Designing a minibinder against the copper chaperone PCu(A)C

The target was the copper chaperone PCu(A)C from Candidatus Competibacteraceae.

Target sequence: MKTTLSCLFLLMLSAPAFAAGEGGGIRIENARLPEMPPAAKTAAIYLDIVNSGAADRLLSAQAEATANQTELHATQFEGDIMRMRKIEAVDLAAGATTALKPGGLHIMLIELKQPLRASQSVPLALRFEKAGTVQITVPVLKREGAAAAASHAGHGQ

Starting binder sequence: QIDEEEIAKIAIDLIEYFLRNGSLSKSDIRKILYENYKIEDERYVEYFFELIKQMILHGLFFEI

Computed backbone of the complex, before any changes:
Amino acid sequence: MKTTLSCLFLLMLSAPAFAAGEGGGIRIENARLPEMPPAAKTAAIYLDIVNSGAADRLLSAQAEATANQTELHATQFEGDIMRMRKIEAVDLAAGATTALKPGGLHIMLIELKQPLRASQSVPLALRFEKAGTVQITVPVLKREGAAAAASHAGHGQ
Amino acid sequence: QIDEEEIAKIAIDLIEYFLRNGSLSKSDIRKILYENYKIEDERYVEYFFELIKQMILHGLFFEI
Repeated sequence: MKTTLSCLFLLMLSAPAFAAGEGGGIRIENARLPEMPPAAKTAAIYLDIVNSGAADRLLSAQAEATANQTELHATQFEGDIMRMRKIEAVDLAAGATTALKPGGLHIMLIELKQPLRASQSVPLALRFEKAGTVQITVPVLKREGAAAAASHAGHGQ
Repeated sequence: QIDEEEIAKIAIDLIEYFLRNGSLSKSDIRKILYENYKIEDERYVEYFFELIKQMILHGLFFEI
């Protein structure tokens, strides 16, 4: 009796479609650009990055219609000095919300092509290491007056 | 004594300085107050440094 062993069928498992199926982990909230004085050549963008997925990194931002250059910055307070520093990326912990907020991380627009006024919007492309590119529209918001800011900072001014 | 309008003008100048230069120190504020506004009182240097810090920390440049 001849015993024929059937060929073992090798199932080729394709790599997980992680790169094709990521997209769902990053959401941008509360994006805003405070209106700057008309002569200003720079502006800051603040936003929240909600990462419901695996750890990721924000690598860059682009606002080519609005500014010649865009940088990621961190703000530090060191005694009698406040400083901004360029950073290469923003780390996004898995399942966390990372705030880009005043006094912390922000996106800096450099060499504004024209003044930005309240009610305008800025197209912004955000490039993530894993999630890819996310396009958003950032509203320009009225700035508070310095007198109102002084009232919020304390009394007796 | 500085009124609210002059406070606002000085604060805008200091914010613009900070954004342009990447830093703002009490020494920078002292120089700007003296040269541009003829203010020598050190209490104003302290006041404006704290004001700009709070404006930066709380994002008081925009409405929601």

All structures and binding outcomes here were predicted by computation, and none came from an experiment.

1. E63A left predicted affinity about the same. In the binder's C-terminal loop, E63 had rested against target K142 and made a backbone hydrogen bond with it, whereas alanine only grazed target R143. Those contacts appeared dispensable, and the starting design remained the parent sequence.

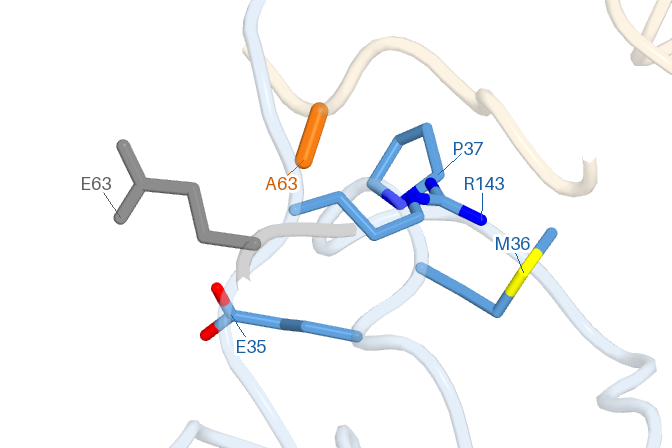
E63A near target E35, M36, P37 and R143, with the old binder overlaid on the new pose, the old side chain gray, the new one orange and target residues blue. Throughout, dashed lines are the polar contacts of just the one model drawn; the text follows the consensus of the predictions, so the two can differ.

2. With E4L, predicted affinity was essentially unchanged. Early in the binder's first helix, E4 had touched target A147. Leucine found no lasting partner, and binder L19 lost its contact with target M84. The replacement was not kept.

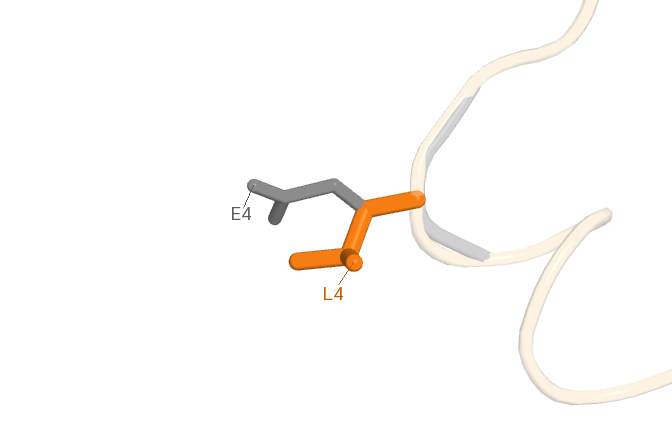
E4L, with the old binder overlaid on the new pose and no target residue near enough to be drawn.

3. F62S made no real difference to predicted affinity. This loop phenylalanine had lain against target R32 and L141, with a backbone hydrogen bond to target K142. Serine held none of these contacts, which suggested that the ring had contributed little. The parent sequence stayed as it was.

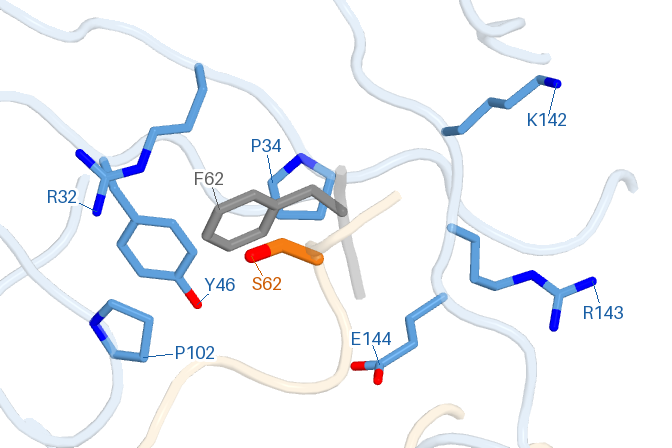
F62S with target R32, P34, Y46, P102 and K142 through E144.

4. Predicted affinity was lower for K53F. In the binder's third helix, both lysine and phenylalanine contacted target F77, but in the mutant, binder L57 no longer reached that residue. A rigid ring may have crowded a spot that accommodated a flexible chain. Lysine was retained.

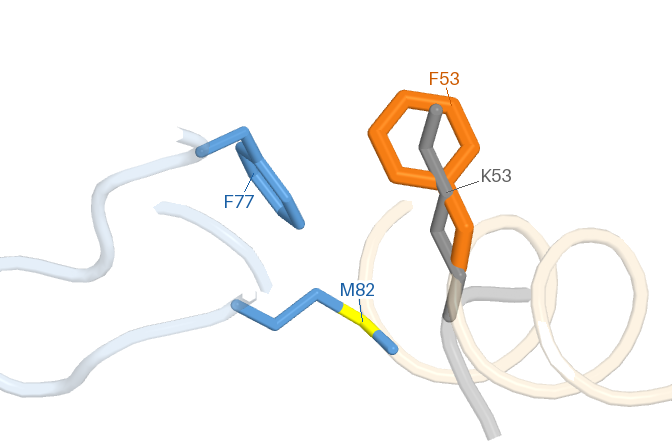
K53F beside target F77 and M82.

5. I12V gave about the same predicted affinity as the parent sequence. Isoleucine in the first helix had packed against target P37, while the shorter valine merely brushed target A146. Elsewhere, binder L51 and F62 picked up target A153 and P102, respectively, and binder L19 lost target M84. These shifts may have offset one another, and the mutant was set aside.

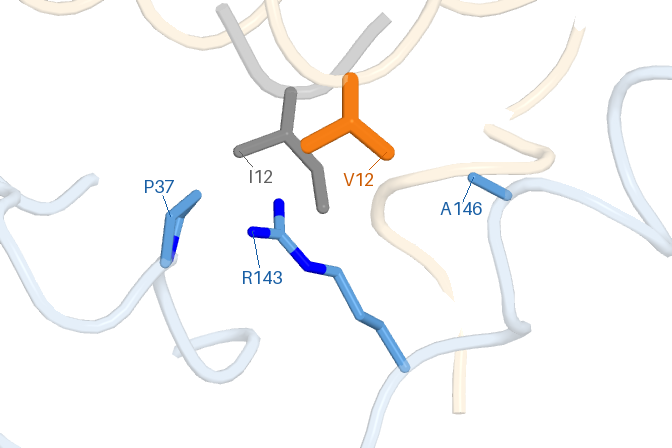
I12V with target P37, R143 and A146.

6. L19F had higher predicted affinity. Toward the end of the first helix, both the old and new side chains met target M36 and M84, so the partners alone did not explain the gain. Methionine is flexible and its sulfur interacts favorably with aromatic rings, so phenylalanine plausibly filled this space better. This mutant became the parent sequence.

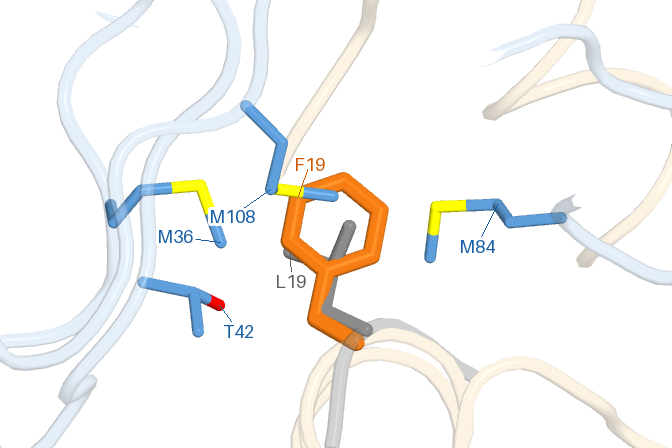
L19F among target M36, T42, M84 and M108.

7. For I52K, predicted affinity was much lower. Isoleucine in the third helix had lain against target M82, and lysine still did. The likely cost was placing a long, charged side chain in a nonpolar environment, where it would give up water with nothing to balance its charge. The replacement was discarded.

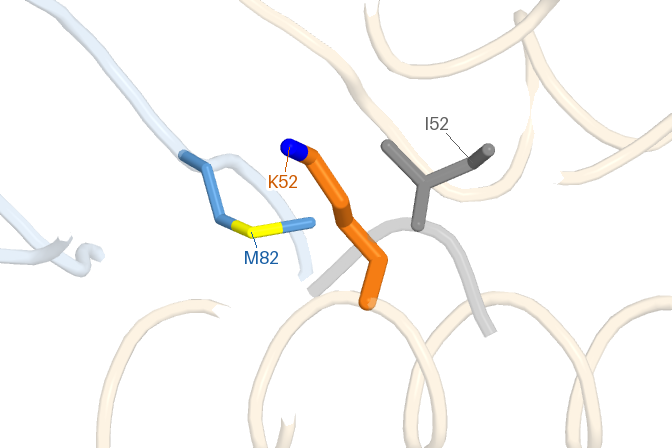
I52K next to target M82.

8. E16L+E63L raised predicted affinity. In the first helix, E16 had only skimmed target P37, whereas L16 settled against target P37 and A40. In the terminal loop, E63 had by now only faint contact with target K142, R143 and E144, whereas L63 packed against target E144 and A149 and formed a backbone hydrogen bond with target A146. Leucine should suit proline and alanine surfaces better than a carboxylate does, but neither replacement was tested alone, so the credit could not be divided. Both entered the parent sequence.

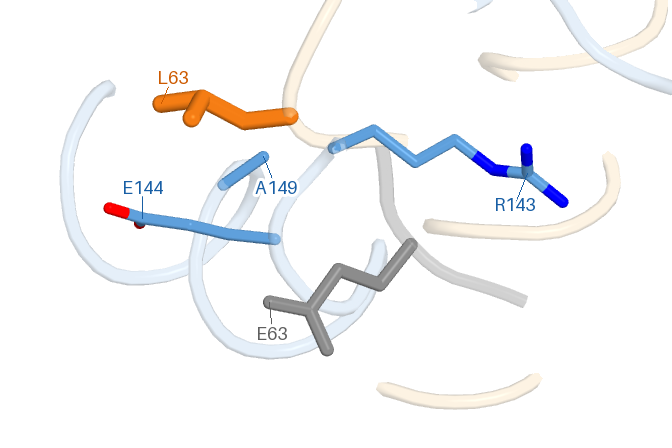
E63L with target R143, E144 and A149, the old binder overlaid on the new pose.

9. With F19Y+L24R, predicted affinity was much lower, and the binder could not be placed reliably on the target. In the parent sequence, F19 had nestled among target M36, A44, M84 and M108. L24, on the binder's short strand, had lain against target M82 and shared a backbone hydrogen bond with it. A hydroxyl and a positive charge could each have disturbed these nonpolar sites, but their effects could not be separated. Neither was kept.

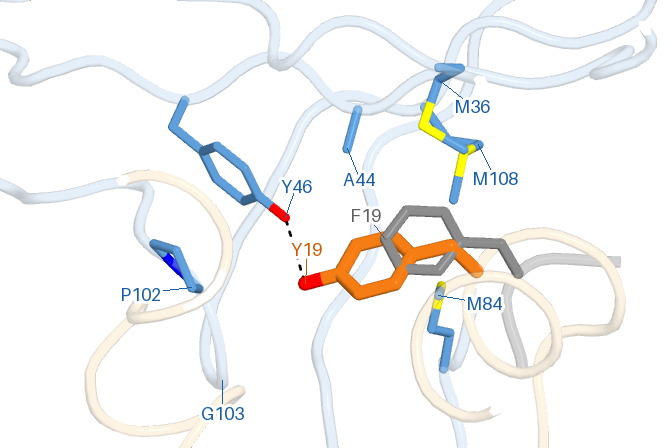
F19Y with target M36, A44, Y46, M84, P102, G103 and M108.

10. A8W+F19Y lowered predicted affinity. In the first helix, A8 had lacked a stable partner, and tryptophan reached the target's helical A146, A149 and A150. Y19 kept target M84 and M108 but lost M36 and A44. Both mutants containing Y19 had fared worse, consistent with a pocket that disfavored the hydroxyl, although tyrosine was never tested alone. The parent sequence stood.

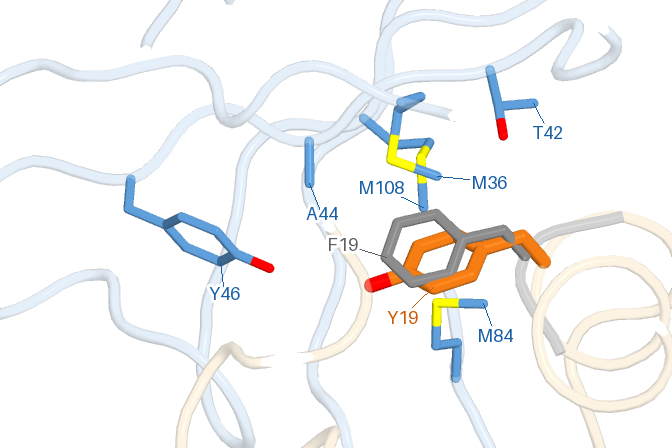
F19Y with target M36, T42, A44, Y46, M84 and M108.

11. Predicted affinity held steady with I52N. Asparagine made only glancing contact with target M82, where isoleucine had packed. Close hydrophobic contact here therefore seemed optional, and the earlier penalty for lysine more likely reflected its charge or length than polarity as such. Isoleucine stayed.

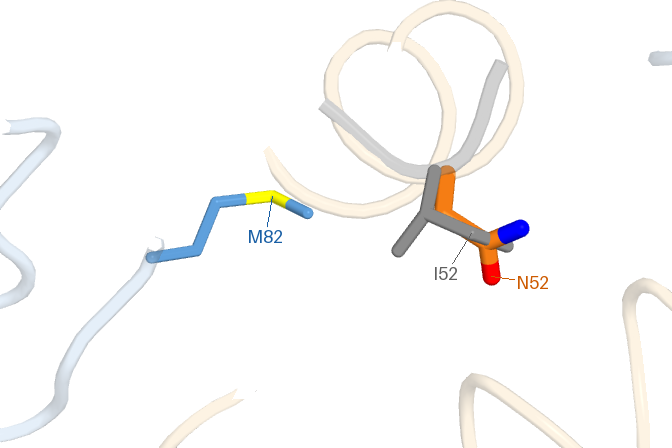
I52N next to target M82.

12. K26E+K53R had little effect on predicted affinity. In the binder's second helix, K26 had formed a salt bridge with target D80. Glutamate put a like charge there instead, yet preserved the packing and the backbone hydrogen bond. R53 contacted target F77 as lysine had. The salt bridge appeared unnecessary, unless arginine compensated for its loss. The pair was not adopted.

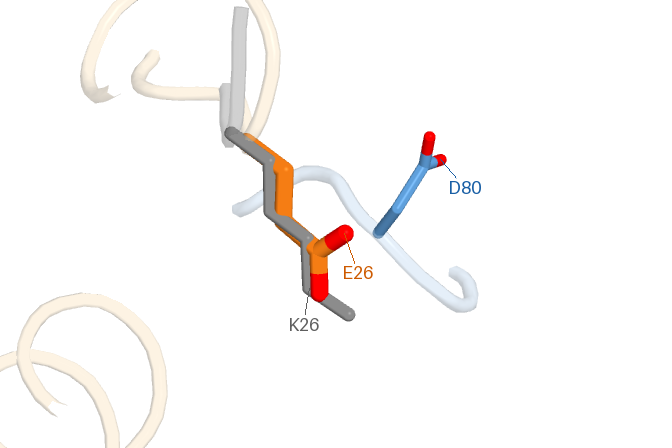
K26E beside target D80.

13. E4G left predicted affinity roughly level. Neither glutamate nor glycine held a persistent contact with the target. Together with E4L, this suggested that the start of the first helix mattered little to the interface. The parent sequence was unchanged.

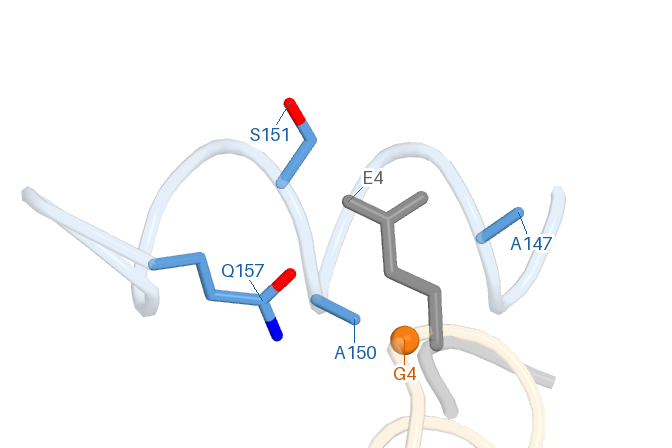
E4G with target A147, A150, S151 and Q157.

14. For L63Y, predicted affinity was similar to that of the parent sequence. Tyrosine gave up leucine's packing with target E144 and A149 and the backbone hydrogen bond with target A146, and found no stable substitute. This tolerance hinted that E16L had supplied more of the gain in mutant 8, without establishing it. Leucine was retained.

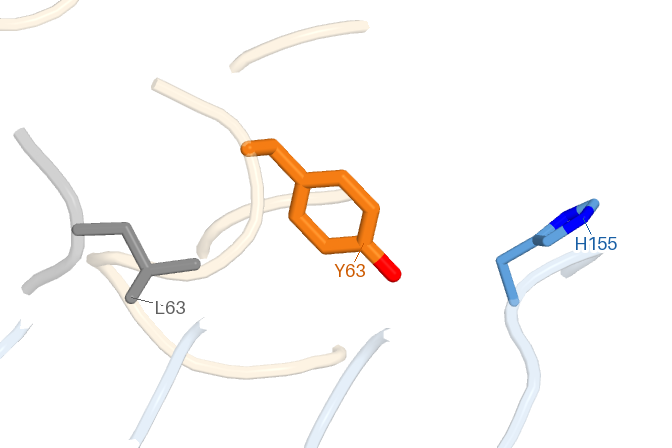
L63Y with target H155, the old binder overlaid on the new pose.

15. F49Y did not appreciably shift predicted affinity. In the third helix, F49 had covered target D80, I81 and M82. Tyrosine kept the packing with D80 and M82 and hydrogen bonded to the target backbone at G79 and I81, while binder F61 gained target P34. The new bonds may only have repaid the cost of taking the hydroxyl out of water. The replacement was not carried forward.

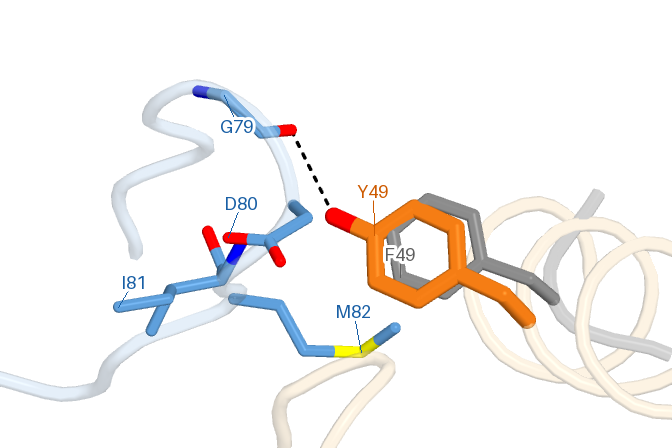
F49Y alongside target G79, D80, I81 and M82.

16. Predicted affinity was also about unchanged for F49T. The small threonine scarcely reached target D80 and M82. Meanwhile, binder K53 formed a salt bridge with target D80, and binder L51 and Q54 met target A150 and A153, respectively. These contacts may have made up for the missing ring. Phenylalanine remained in the parent sequence.

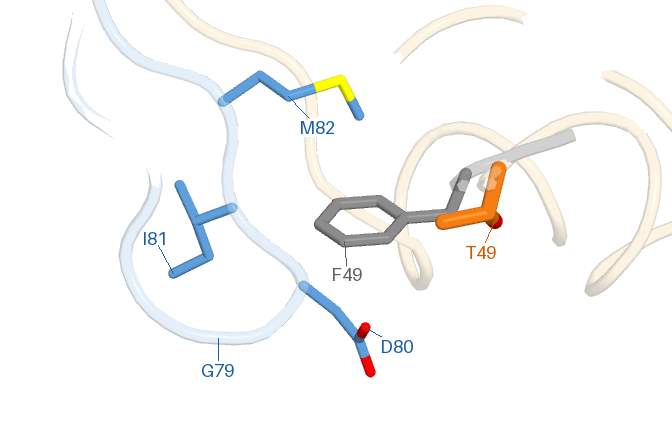
F49T alongside target G79, D80, I81 and M82.

17. F62N gave higher predicted affinity. By this stage, F62 packed only against target P34. Asparagine hydrogen bonded to target E35, lay against target M36, P37 and R143, and made a hydrogen bond involving the backbone with R143. Binder F61 took over the P34 contact, and binder L63 traded target A149 for A146. Since serine had brought no gain in an earlier parent sequence, the amide's reach and bonding geometry probably mattered more than simply removing the ring. The replacement was kept.

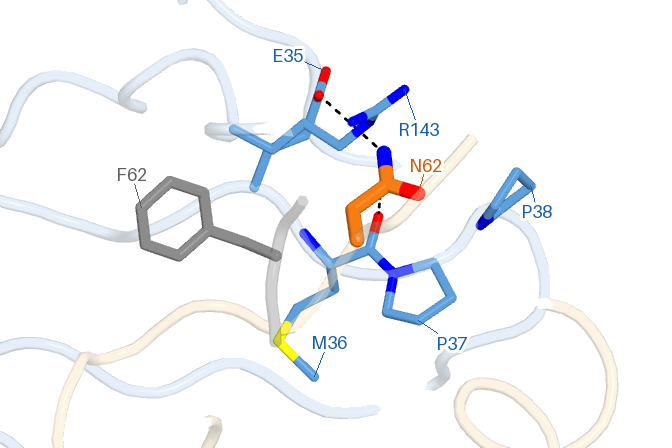
F62N with target E35, M36, P37, P38 and R143, the old binder overlaid on the new pose.

The best design overall was this last mutant, which carried E16L+L19F+F62N+E63L relative to the start. Its predicted affinity was much higher than that of the starting binder, and its interface was modelled with confidence.

Final binder sequence: QIDEEEIAKIAIDLILYFFRNGSLSKSDIRKILYENYKIEDERYVEYFFELIKQMILHGLFNLI

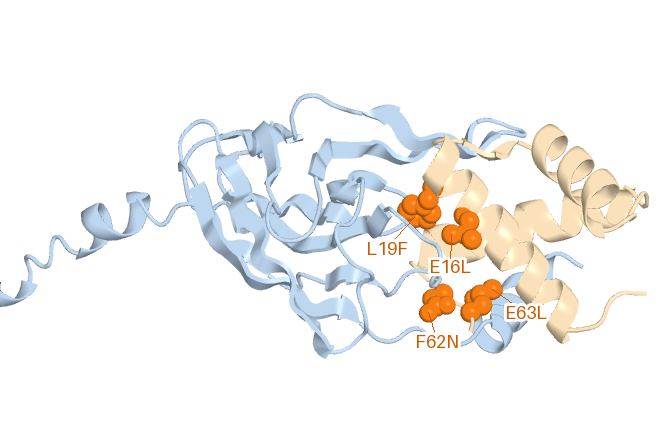
The whole final complex, with the target pale blue, the binder pale orange and the side chains that differ from the start shown as orange spheres.

The predictions favored nonpolar side chains on the binder's first helix: phenylalanine at 19 against target M36 and M108, and probably leucine at 16 against target P37, A39 and A40. In the terminal loop they favored asparagine at 62, hydrogen bonding with target E35 and R143, next to F61 lying across target P34, M36 and Y46.

The modelled interface also rested on backbone hydrogen bonds from binder G22, L24 and K26 to target M84, M82 and D80, respectively, with binder F18 covering target M82 through M84. Binder K53, I56 and L57 gathered around target F77. Position 52 accepted the uncharged isoleucine or asparagine, and position 53 appeared to suit a flexible lysine or arginine. Positions 4, 12, 49 and 63 tolerated the alternatives tried.

The predictions argued against lysine at binder position 52 and phenylalanine at 53. Tyrosine at 19 and arginine at 24 also looked best avoided, though the evidence for those came only from double mutants.